Researcher: The binder covers a mostly helical surface, with adjoining loops, on the AsnC/Lrp ligand binding domain-containing transcription regulator from Thermofilaceae. It is an antibody Fv, numbered sequentially along each chain.

Target: MSEKITVYILVNTQVGKEDEVLKAIRSMEFVEEAYVVYGEFDIIAKLKLPALELLEQAVSNIRKMGGVTKTSTLITSSR

Starting design: VH: QVQLQESGPGLVKPSETLSLTCAVSGYSVSDRRGLGWIRQPPGKGLEWIGSIISGRSTNYNPSLKSRVTISVDTSKNQFSLKLSSVTAADTAVYYCAGSTPRGLYLANWGQGTLVTVSS VL: QSVLTQPPSVSAAPGQKVTISCSGSSSNIGIFLVSWYQQLPGTAPKLLIYDSSKRASGIPDRFSGSKSGTSATLGITGLQTGDEADYYCGTIDFSLNTVFGGGTKLEIK

The predicted pose of the binder on its target:
Amino acid sequence: MSEKITVYILVNTQVGKEDEVLKAIRSMEFVEEAYVVYGEFDIIAKLKLPALELLEQAVSNIRKMGGVTKTSTLITSSR
Amino acid sequence: QVQLQESGPGLVKPSETLSLTCAVSGYSVSDRRGLGWIRQPPGKGLEWIGSIISGRSTNYNPSLKSRVTISVDTSKNQFSLKLSSVTAADTAVYYCAGSTPRGLYLANWGQGTLVTVSS
Amino acid sequence: QSVLTQPPSVSAAPGQKVTISCSGSSSNIGIFLVSWYQQLPGTAPKLLIYDSSKRASGIPDRFSGSKSGTSATLGITGLQTGDEADYYCGTIDFSLNTVFGGGTKLEIK
Repeated sequence: MSEKITVYILVNTQVGKEDEVLKAIRSMEFVEEAYVVYGEFDIIAKLKLPALELLEQAVSNIRKMGGVTKTSTLITSSR
Repeated sequence: QVQLQESGPGLVKPSETLSLTCAVSGYSVSDRRGLGWIRQPPGKGLEWIGSIISGRSTNYNPSLKSRVTISVDTSKNQFSLKLSSVTAADTAVYYCAGSTPRGLYLANWGQGTLVTVSS
Repeated sequence: QSVLTQPPSVSAAPGQKVTISCSGSSSNIGIFLVSWYQQLPGTAPKLLIYDSSKRASGIPDRFSGSKSGTSATLGITGLQTGDEADYYCGTIDFSLNTVFGGGTKLEIK
């Protein structure tokens, strides 16, 4: 059994769509937790992926959500 | 304990507006939750009508969107459904339902109210 | 037609087990977690399973859920006559609309 890979995805939304997008992200498979945050981005999502090849699809799926304007991906090191 | 209760007229004439209210207890209608309306024609399945999220952001079933309005009344802790231009096809049991703060699944349901559209 | 596809009915004897399938697409079940609802005759739906596999409060462990690809499954073991009901799967899509299956009637013979 391999350990899951931790990824953080930063998300910006259209004004007023933060709560709606947050709830949709929390409803995605592999999302462990997500929060509305202050700063350059509106939402941070922590994902636990069973394999790294699922990352591209996860990011694409978030970008497809109504109200999402930008994403940025941080892949954690095993170190 | 969270409770939701539908109210409104059980009989509506064709071409008029169906208007229902859901009274909410146990949390505020403006909390970070989804509050929705679902209907079920007699003997048929569930059809989602629409939801209001955090008391402000609405999503509507595309097949009904031109006729549907969902709104909140924070002073009474209620949310409402208006469905305009009704026909016999709108005859159904209407449910209100609410999510938890964390998800969009419908954790709490009202008991439902039958609305009949008839001359 | 419902967006999610369920068999119209399933049946089994008391004490047996059944599964109820829910087939969706890459734009709903393929991405989003699934919920399951029980509707006993003459009553409102009640949440059974959320996040595809977690039981709602007060739901016995003979109810289980799973998800694979674009499909979800509700499992019920140790069937009791009180389990006779309609069962619905639900999820969301990319437009954040809620979508339901057509419902499955469980008959206990």

Modeller: All structures and binding effects here are computed estimates, untested by experiment. Binder residues are labelled heavy or light; unlabelled ones are the target's. Each variant is compared with the incumbent, the best design so far.

Researcher: Light Phe32, in CDR-L1, rests against Ser27, Met28 and Met65. What is your verdict on light p.Phe32Met?

Modeller: Unfavourable; predicted binding goes down. Methionine keeps only Met28. Though hydrophobic, its flexible chain probably covers this patch less well than a flat ring.

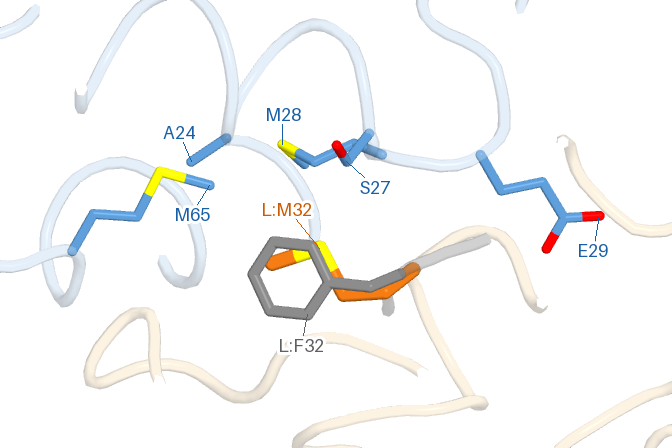
Light p.Phe32Met beside Ser27, Met28 and Met65, with the old side chain gray, the new one orange and target residues blue. Dashes in these pictures mark polar contacts in a single prediction; the text counts only contacts that most of the models share.

Researcher: If light p.Phe32Gly removed that ring altogether, would predicted binding get stronger?

Modeller: No, it would weaken sharply. The complex has no reliable modelled arrangement, perhaps because glycine leaves a gap and loosens the loop.

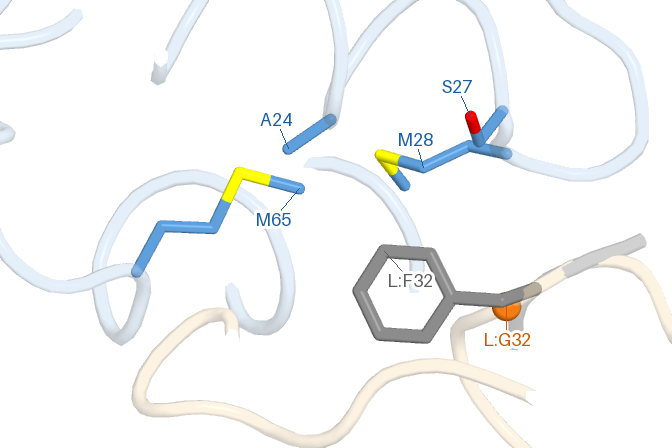
Light p.Phe32Gly with Ala24, Ser27, Met28 and Met65.

Researcher: Heavy Arg32, in CDR-H1, makes a backbone hydrogen bond with Lys23 and lies near the similarly charged Arg26. How does heavy p.Arg32Met rank?

Modeller: Far below the incumbent in predicted binding. Methionine makes no lasting target contact. Removing a like charge might have helped, so the contacts do not fully explain the drop.

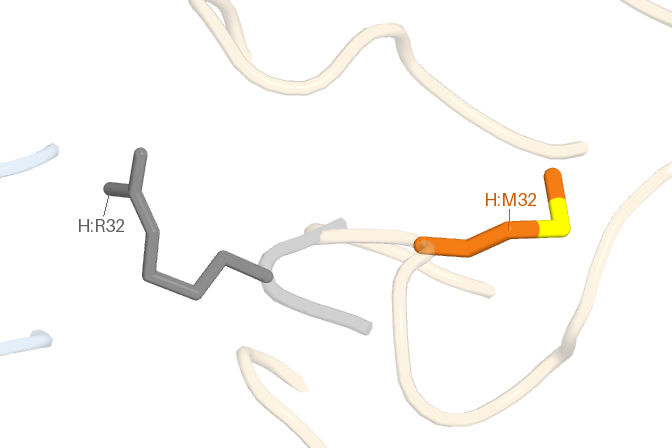
Heavy p.Arg32Met, with the old binder overlaid on the new pose and no target residue close enough to draw.

Researcher: What about light p.Phe32Ile, at the ring touching Ser27, Met28 and Met65?

Modeller: Very unfavourable; predicted binding falls steeply. Isoleucine touches only Ser27. Its short, branched shape seems unable to reach the methionines.

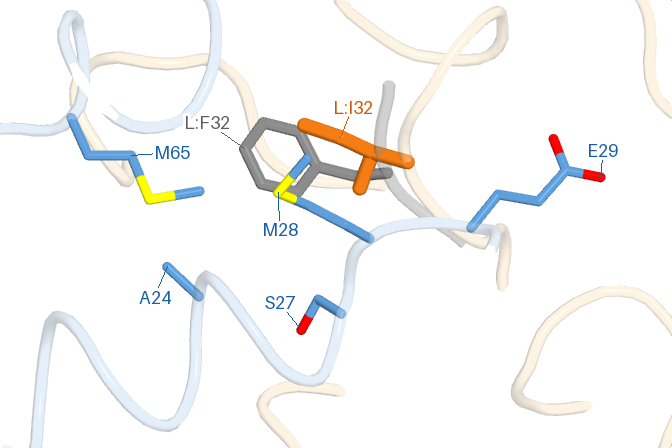
Light p.Phe32Ile near Ser27, Met28 and Met65.

Researcher: Would light p.Phe32Lys, at the same site, strengthen predicted binding?

Modeller: No, it would weaken greatly, and the binder's placement becomes uncertain. A charged tip probably suits the nonpolar methionines poorly.

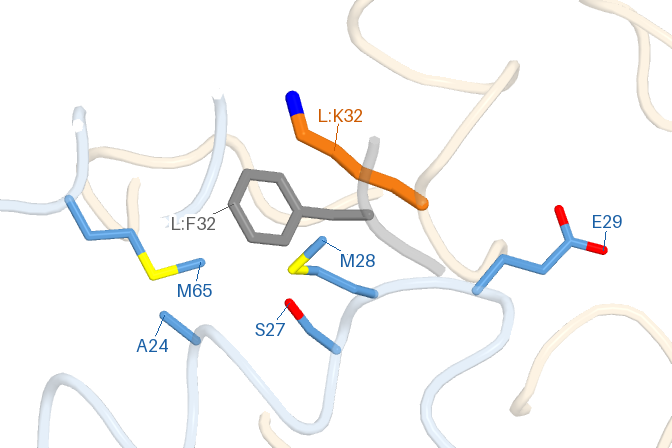
Light p.Phe32Lys with Ser27, Met28, Glu29 and Met65.

Researcher: Light Leu96, in CDR-L3, lies against Glu20 and Ala24. Where does light p.Leu96Tyr rank?

Modeller: Above the incumbent in predicted binding, so it is carried forward. Tyrosine keeps those contacts, adds Val21 and Gly66, and hydrogen-bonds to the Gly66 backbone. Light Phe32 now reaches Ala24 too. The ring likely fills spare room while its polar tip ties it to the target's loop.

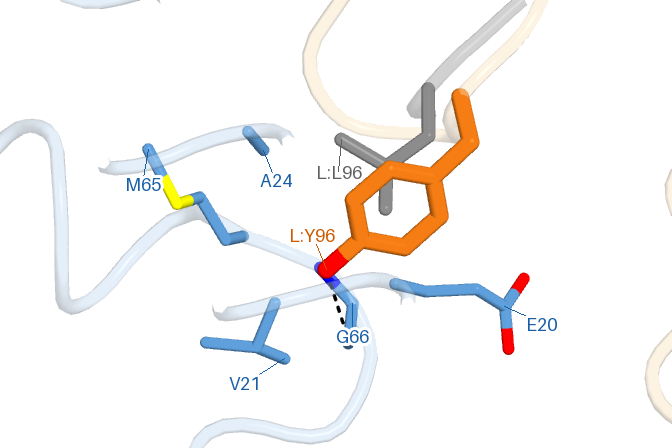
Light p.Leu96Tyr among Glu20, Val21, Ala24, Met65 and Gly66.

Researcher: With light Phe32 now touching Ala24, Ser27, Met28 and Met65, how do you judge light p.Phe32Met?

Modeller: Unfavourable; predicted binding drops. Methionine holds Ser27 and Met28 but misses Ala24 and Met65, and light Phe94 loses its backbone hydrogen bond with Gly66. The ring's breadth again seems to matter.

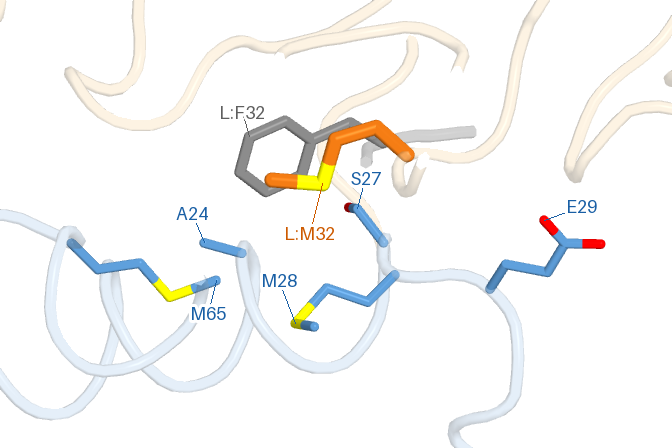
Light p.Phe32Met with Ala24, Ser27, Met28 and Met65.

Researcher: Heavy Ser57, in CDR-H2, touches and hydrogen-bonds to Glu20. Would heavy p.Ser57Asp make predicted binding stronger?

Modeller: No, it would weaken instead. Aspartate still touches Glu20, but the hydrogen bond gives way to neighbouring negative charges, which probably repel. The bond between light Phe94 and Gly66 also goes.

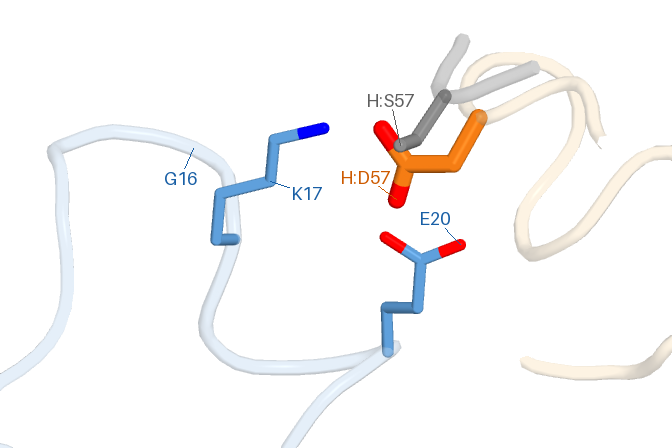
Heavy p.Ser57Asp beside Gly16, Lys17 and Glu20.

Researcher: How does light p.Phe32Lys rank in this background, where the ring spans Ala24, Ser27, Met28 and Met65?

Modeller: Far below the incumbent in predicted binding, again without a trustworthy pose. Light Tyr96 apparently cannot compensate for a charge on this largely nonpolar patch.

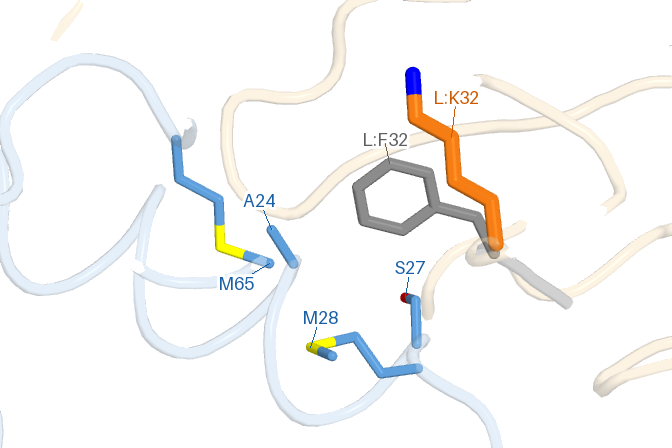
Light p.Phe32Lys overlaid on the earlier design's pose, with Ala24, Ser27, Met28 and Met65.

Researcher: Heavy Gly103, in CDR-H3, only grazes Lys23. What is your verdict on heavy p.Gly103Ser?

Modeller: Neutral; predicted binding is flat, and glycine stays. Serine likewise just brushes Lys23, while heavy Arg32 loses contact with Asp19 and heavy Asn59 its hydrogen bond to Glu20. A small side chain seems tolerated but finds no partner.

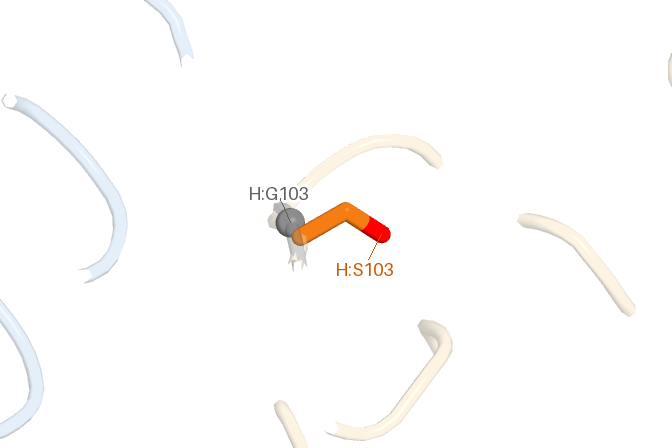
Heavy p.Gly103Ser, with no target residue close enough to draw.

Researcher: Light Ile31, in CDR-L1, touches Met28 and Asn61 and shares a backbone hydrogen bond with Glu29. Would light p.Ile31Val strengthen predicted binding?

Modeller: Yes, it would, and the variant becomes the incumbent. Yet valine keeps only Asn61, heavy Ile53 leaves Lys23, and heavy Asn59 loses its bond to Glu20. The contacts do not explain this gain.

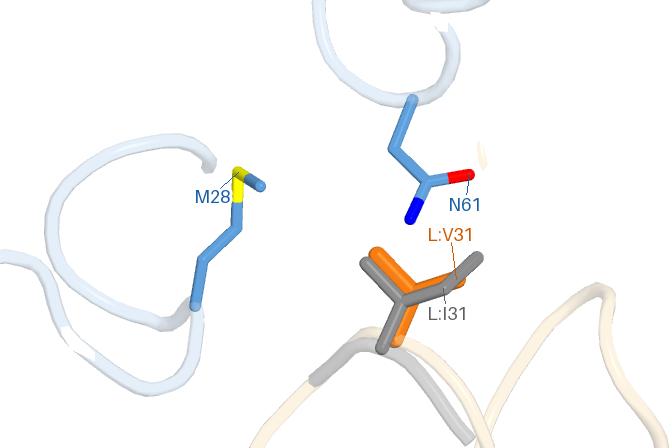
Light p.Ile31Val beside Met28 and Asn61.

Researcher: Heavy Leu104, in CDR-H3, leans on Lys23. Where does heavy p.Leu104Ile rank?

Modeller: Level with the incumbent in predicted binding, so leucine stays. Isoleucine touches Lys23 and Ser27, and heavy Gly103 gains a backbone hydrogen bond with Lys23. Heavy Arg32 loses its own, and light Lys67 loses its salt bridge with Glu29. These changes may cancel.

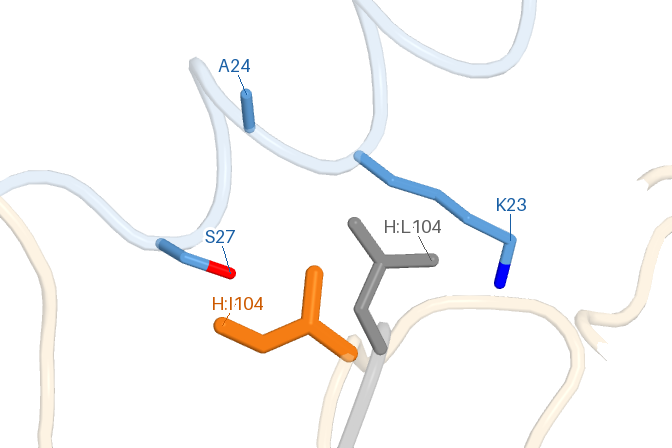
Heavy p.Leu104Ile with Lys23, Ala24 and Ser27.

Researcher: Heavy Ser57 hydrogen-bonds to Glu20. How do you judge heavy p.Ser57Asn?

Modeller: Neutral; predicted binding hardly moves, and serine is retained. Asparagine rests against Glu20 and bonds to the Gly16 backbone, while heavy Asn59 regains its bond to Glu20. Since the similarly sized aspartate fares worse than serine, charge probably matters more than size here.

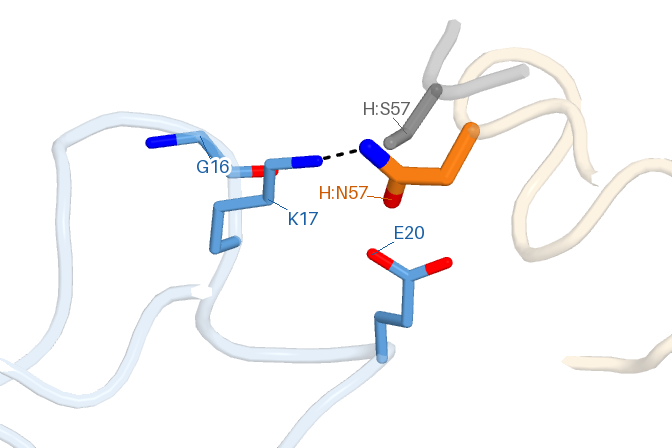
Heavy p.Ser57Asn near Gly16, Lys17 and Glu20.

Researcher: Light Tyr96 contacts Glu20, Val21 and Ala24 and hydrogen-bonds to Gly66. Would light p.Tyr96Trp give stronger predicted binding?

Modeller: No, weaker. Tryptophan keeps only Glu20, and light Phe94 loses its Met65 contact and Gly66 bond, although light Val31 recovers Met28 and Glu29. The larger ring, lacking a hydroxyl, probably cannot settle where tyrosine does.

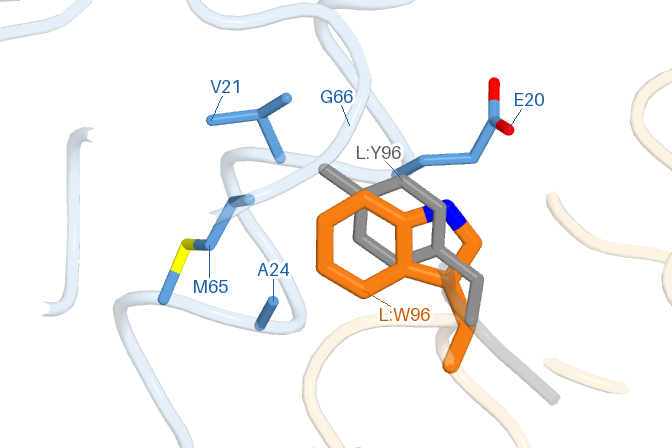
Light p.Tyr96Trp with Glu20, Val21, Ala24, Met65 and Gly66.

Researcher: How does light p.Tyr96Thr rank against that same tyrosine?

Modeller: Below it in predicted binding. Threonine has no persistent target contact, and light Phe32 and light Ile92 both lose Ala24. It offers a hydroxyl, but presumably on too short a side chain to reach Gly66.

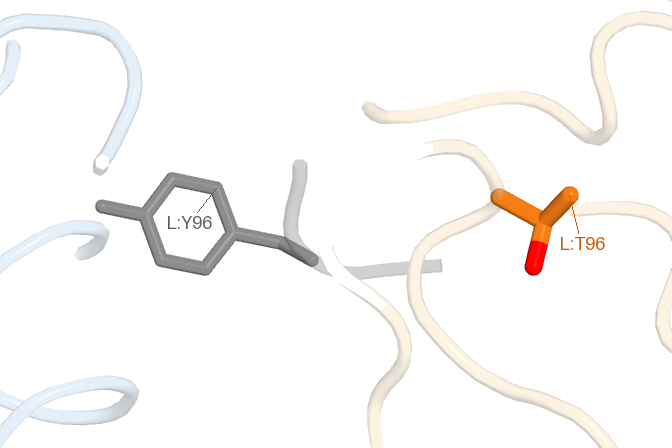
Light p.Tyr96Thr, with the old binder overlaid on the new pose and no target residue close enough to draw.

Researcher: Heavy Ile53, in CDR-H2, sits against Glu20. What is your verdict on heavy p.Ile53Val?

Modeller: Unfavourable; predicted binding declines. Valine makes no stable contact, and heavy Ser54 loses its hydrogen bond to Asp19, though heavy Asn59 bonds to Glu20. Isoleucine's extra carbon may provide the reach that steadies this loop on the helix.

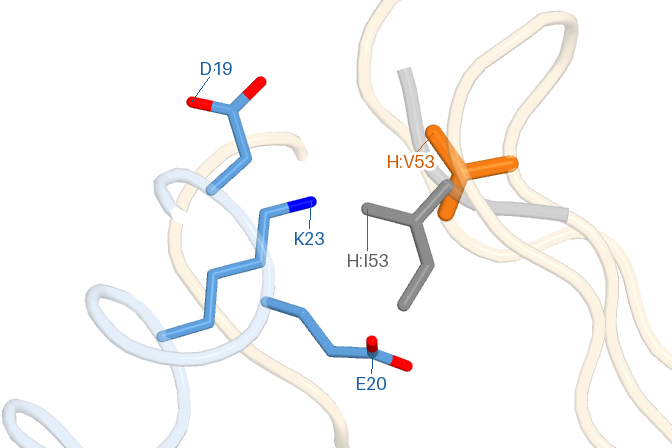
Heavy p.Ile53Val beside Asp19, Glu20 and Lys23.

Researcher: Heavy Gly103 still only skims Lys23. With heavy p.Gly103Trp, would predicted binding get stronger?

Modeller: No, it would weaken. For all its bulk, tryptophan merely brushes Lys23, Arg26 and Ser27. Given that serine is tolerated, a large ring may disturb the loop without offering useful packing.

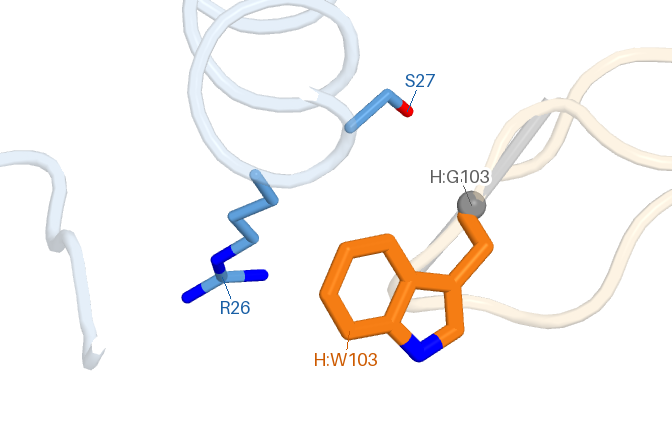
Heavy p.Gly103Trp near Arg26 and Ser27.

Researcher: Light Phe32 covers Ala24, Ser27, Met28 and Met65. Where does light p.Phe32Leu rank?

Modeller: Far below the incumbent in predicted binding. Leucine keeps Ser27 and Met28 but loses Ala24 and Met65, even as light Val31 regains its backbone bond with Glu29. Hydrophobicity alone seems insufficient to replace the ring. Methionine keeps the same partners with a smaller penalty, a difference the contacts leave unexplained.

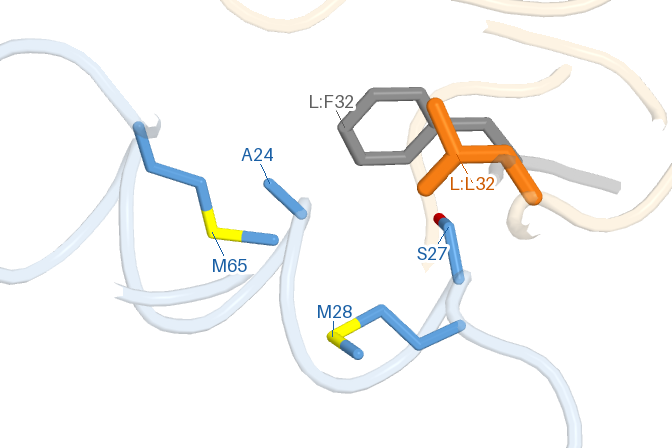
Light p.Phe32Leu with Ala24, Ser27, Met28 and Met65.

Researcher: Which design comes out best overall?

Modeller: The one carrying light p.Leu96Tyr and light p.Ile31Val. Its predicted binding is far better than the starting design's, and its interface is modelled with confidence.

Final design: VH: QVQLQESGPGLVKPSETLSLTCAVSGYSVSDRRGLGWIRQPPGKGLEWIGSIISGRSTNYNPSLKSRVTISVDTSKNQFSLKLSSVTAADTAVYYCAGSTPRGLYLANWGQGTLVTVSS VL: QSVLTQPPSVSAAPGQKVTISCSGSSSNIGVFLVSWYQQLPGTAPKLLIYDSSKRASGIPDRFSGSKSGTSATLGITGLQTGDEADYYCGTIDFSYNTVFGGGTKLEIK

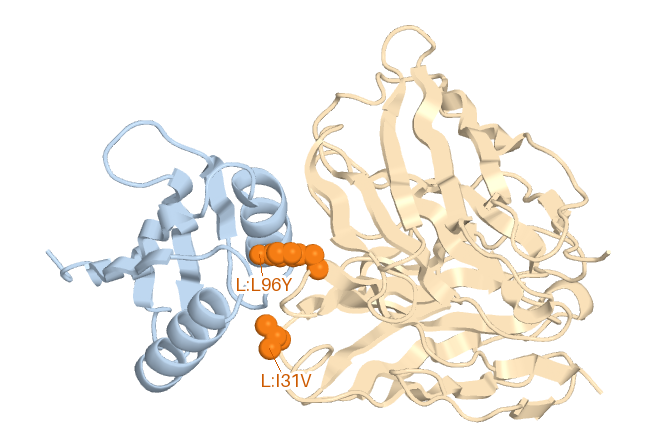
The final complex, with the target pale blue, the binder pale orange and the side chains that differ from the start as orange spheres.

Researcher: What does this target want from a binder?

Modeller: The predictions favour well-fitted aromatic rings over the patch formed by Val21, Ala24, Met28 and Met65. Light position 32 prefers phenylalanine to every replacement tried. Light position 96 prefers tyrosine, which combines packing with a hydrogen bond to the Gly66 backbone. Light Phe94 adds contacts with Asn61, Lys64 and Met65, though it is not varied here. Valine is favoured over isoleucine at light position 31, for unclear reasons.

Around the acidic Asp19 and Glu20, they favour hydrogen-bond donors and positive charge. Heavy Arg32, whose replacement by methionine is very costly, forms a salt bridge with Asp19 in the final model, as does heavy Arg56. Heavy position 53 suits isoleucine, and heavy position 57 a neutral polar residue such as serine or asparagine. CDR-H3 holds Lys23 through backbone hydrogen bonds, with glycine or serine acceptable at heavy position 103 and leucine or isoleucine at heavy position 104.

The predictions argue against giving up the ring at light position 32, replacing light Tyr96 with something much shorter or bulkier, shortening heavy Ile53, putting bulk at heavy position 103, or placing a negative charge beside Glu20.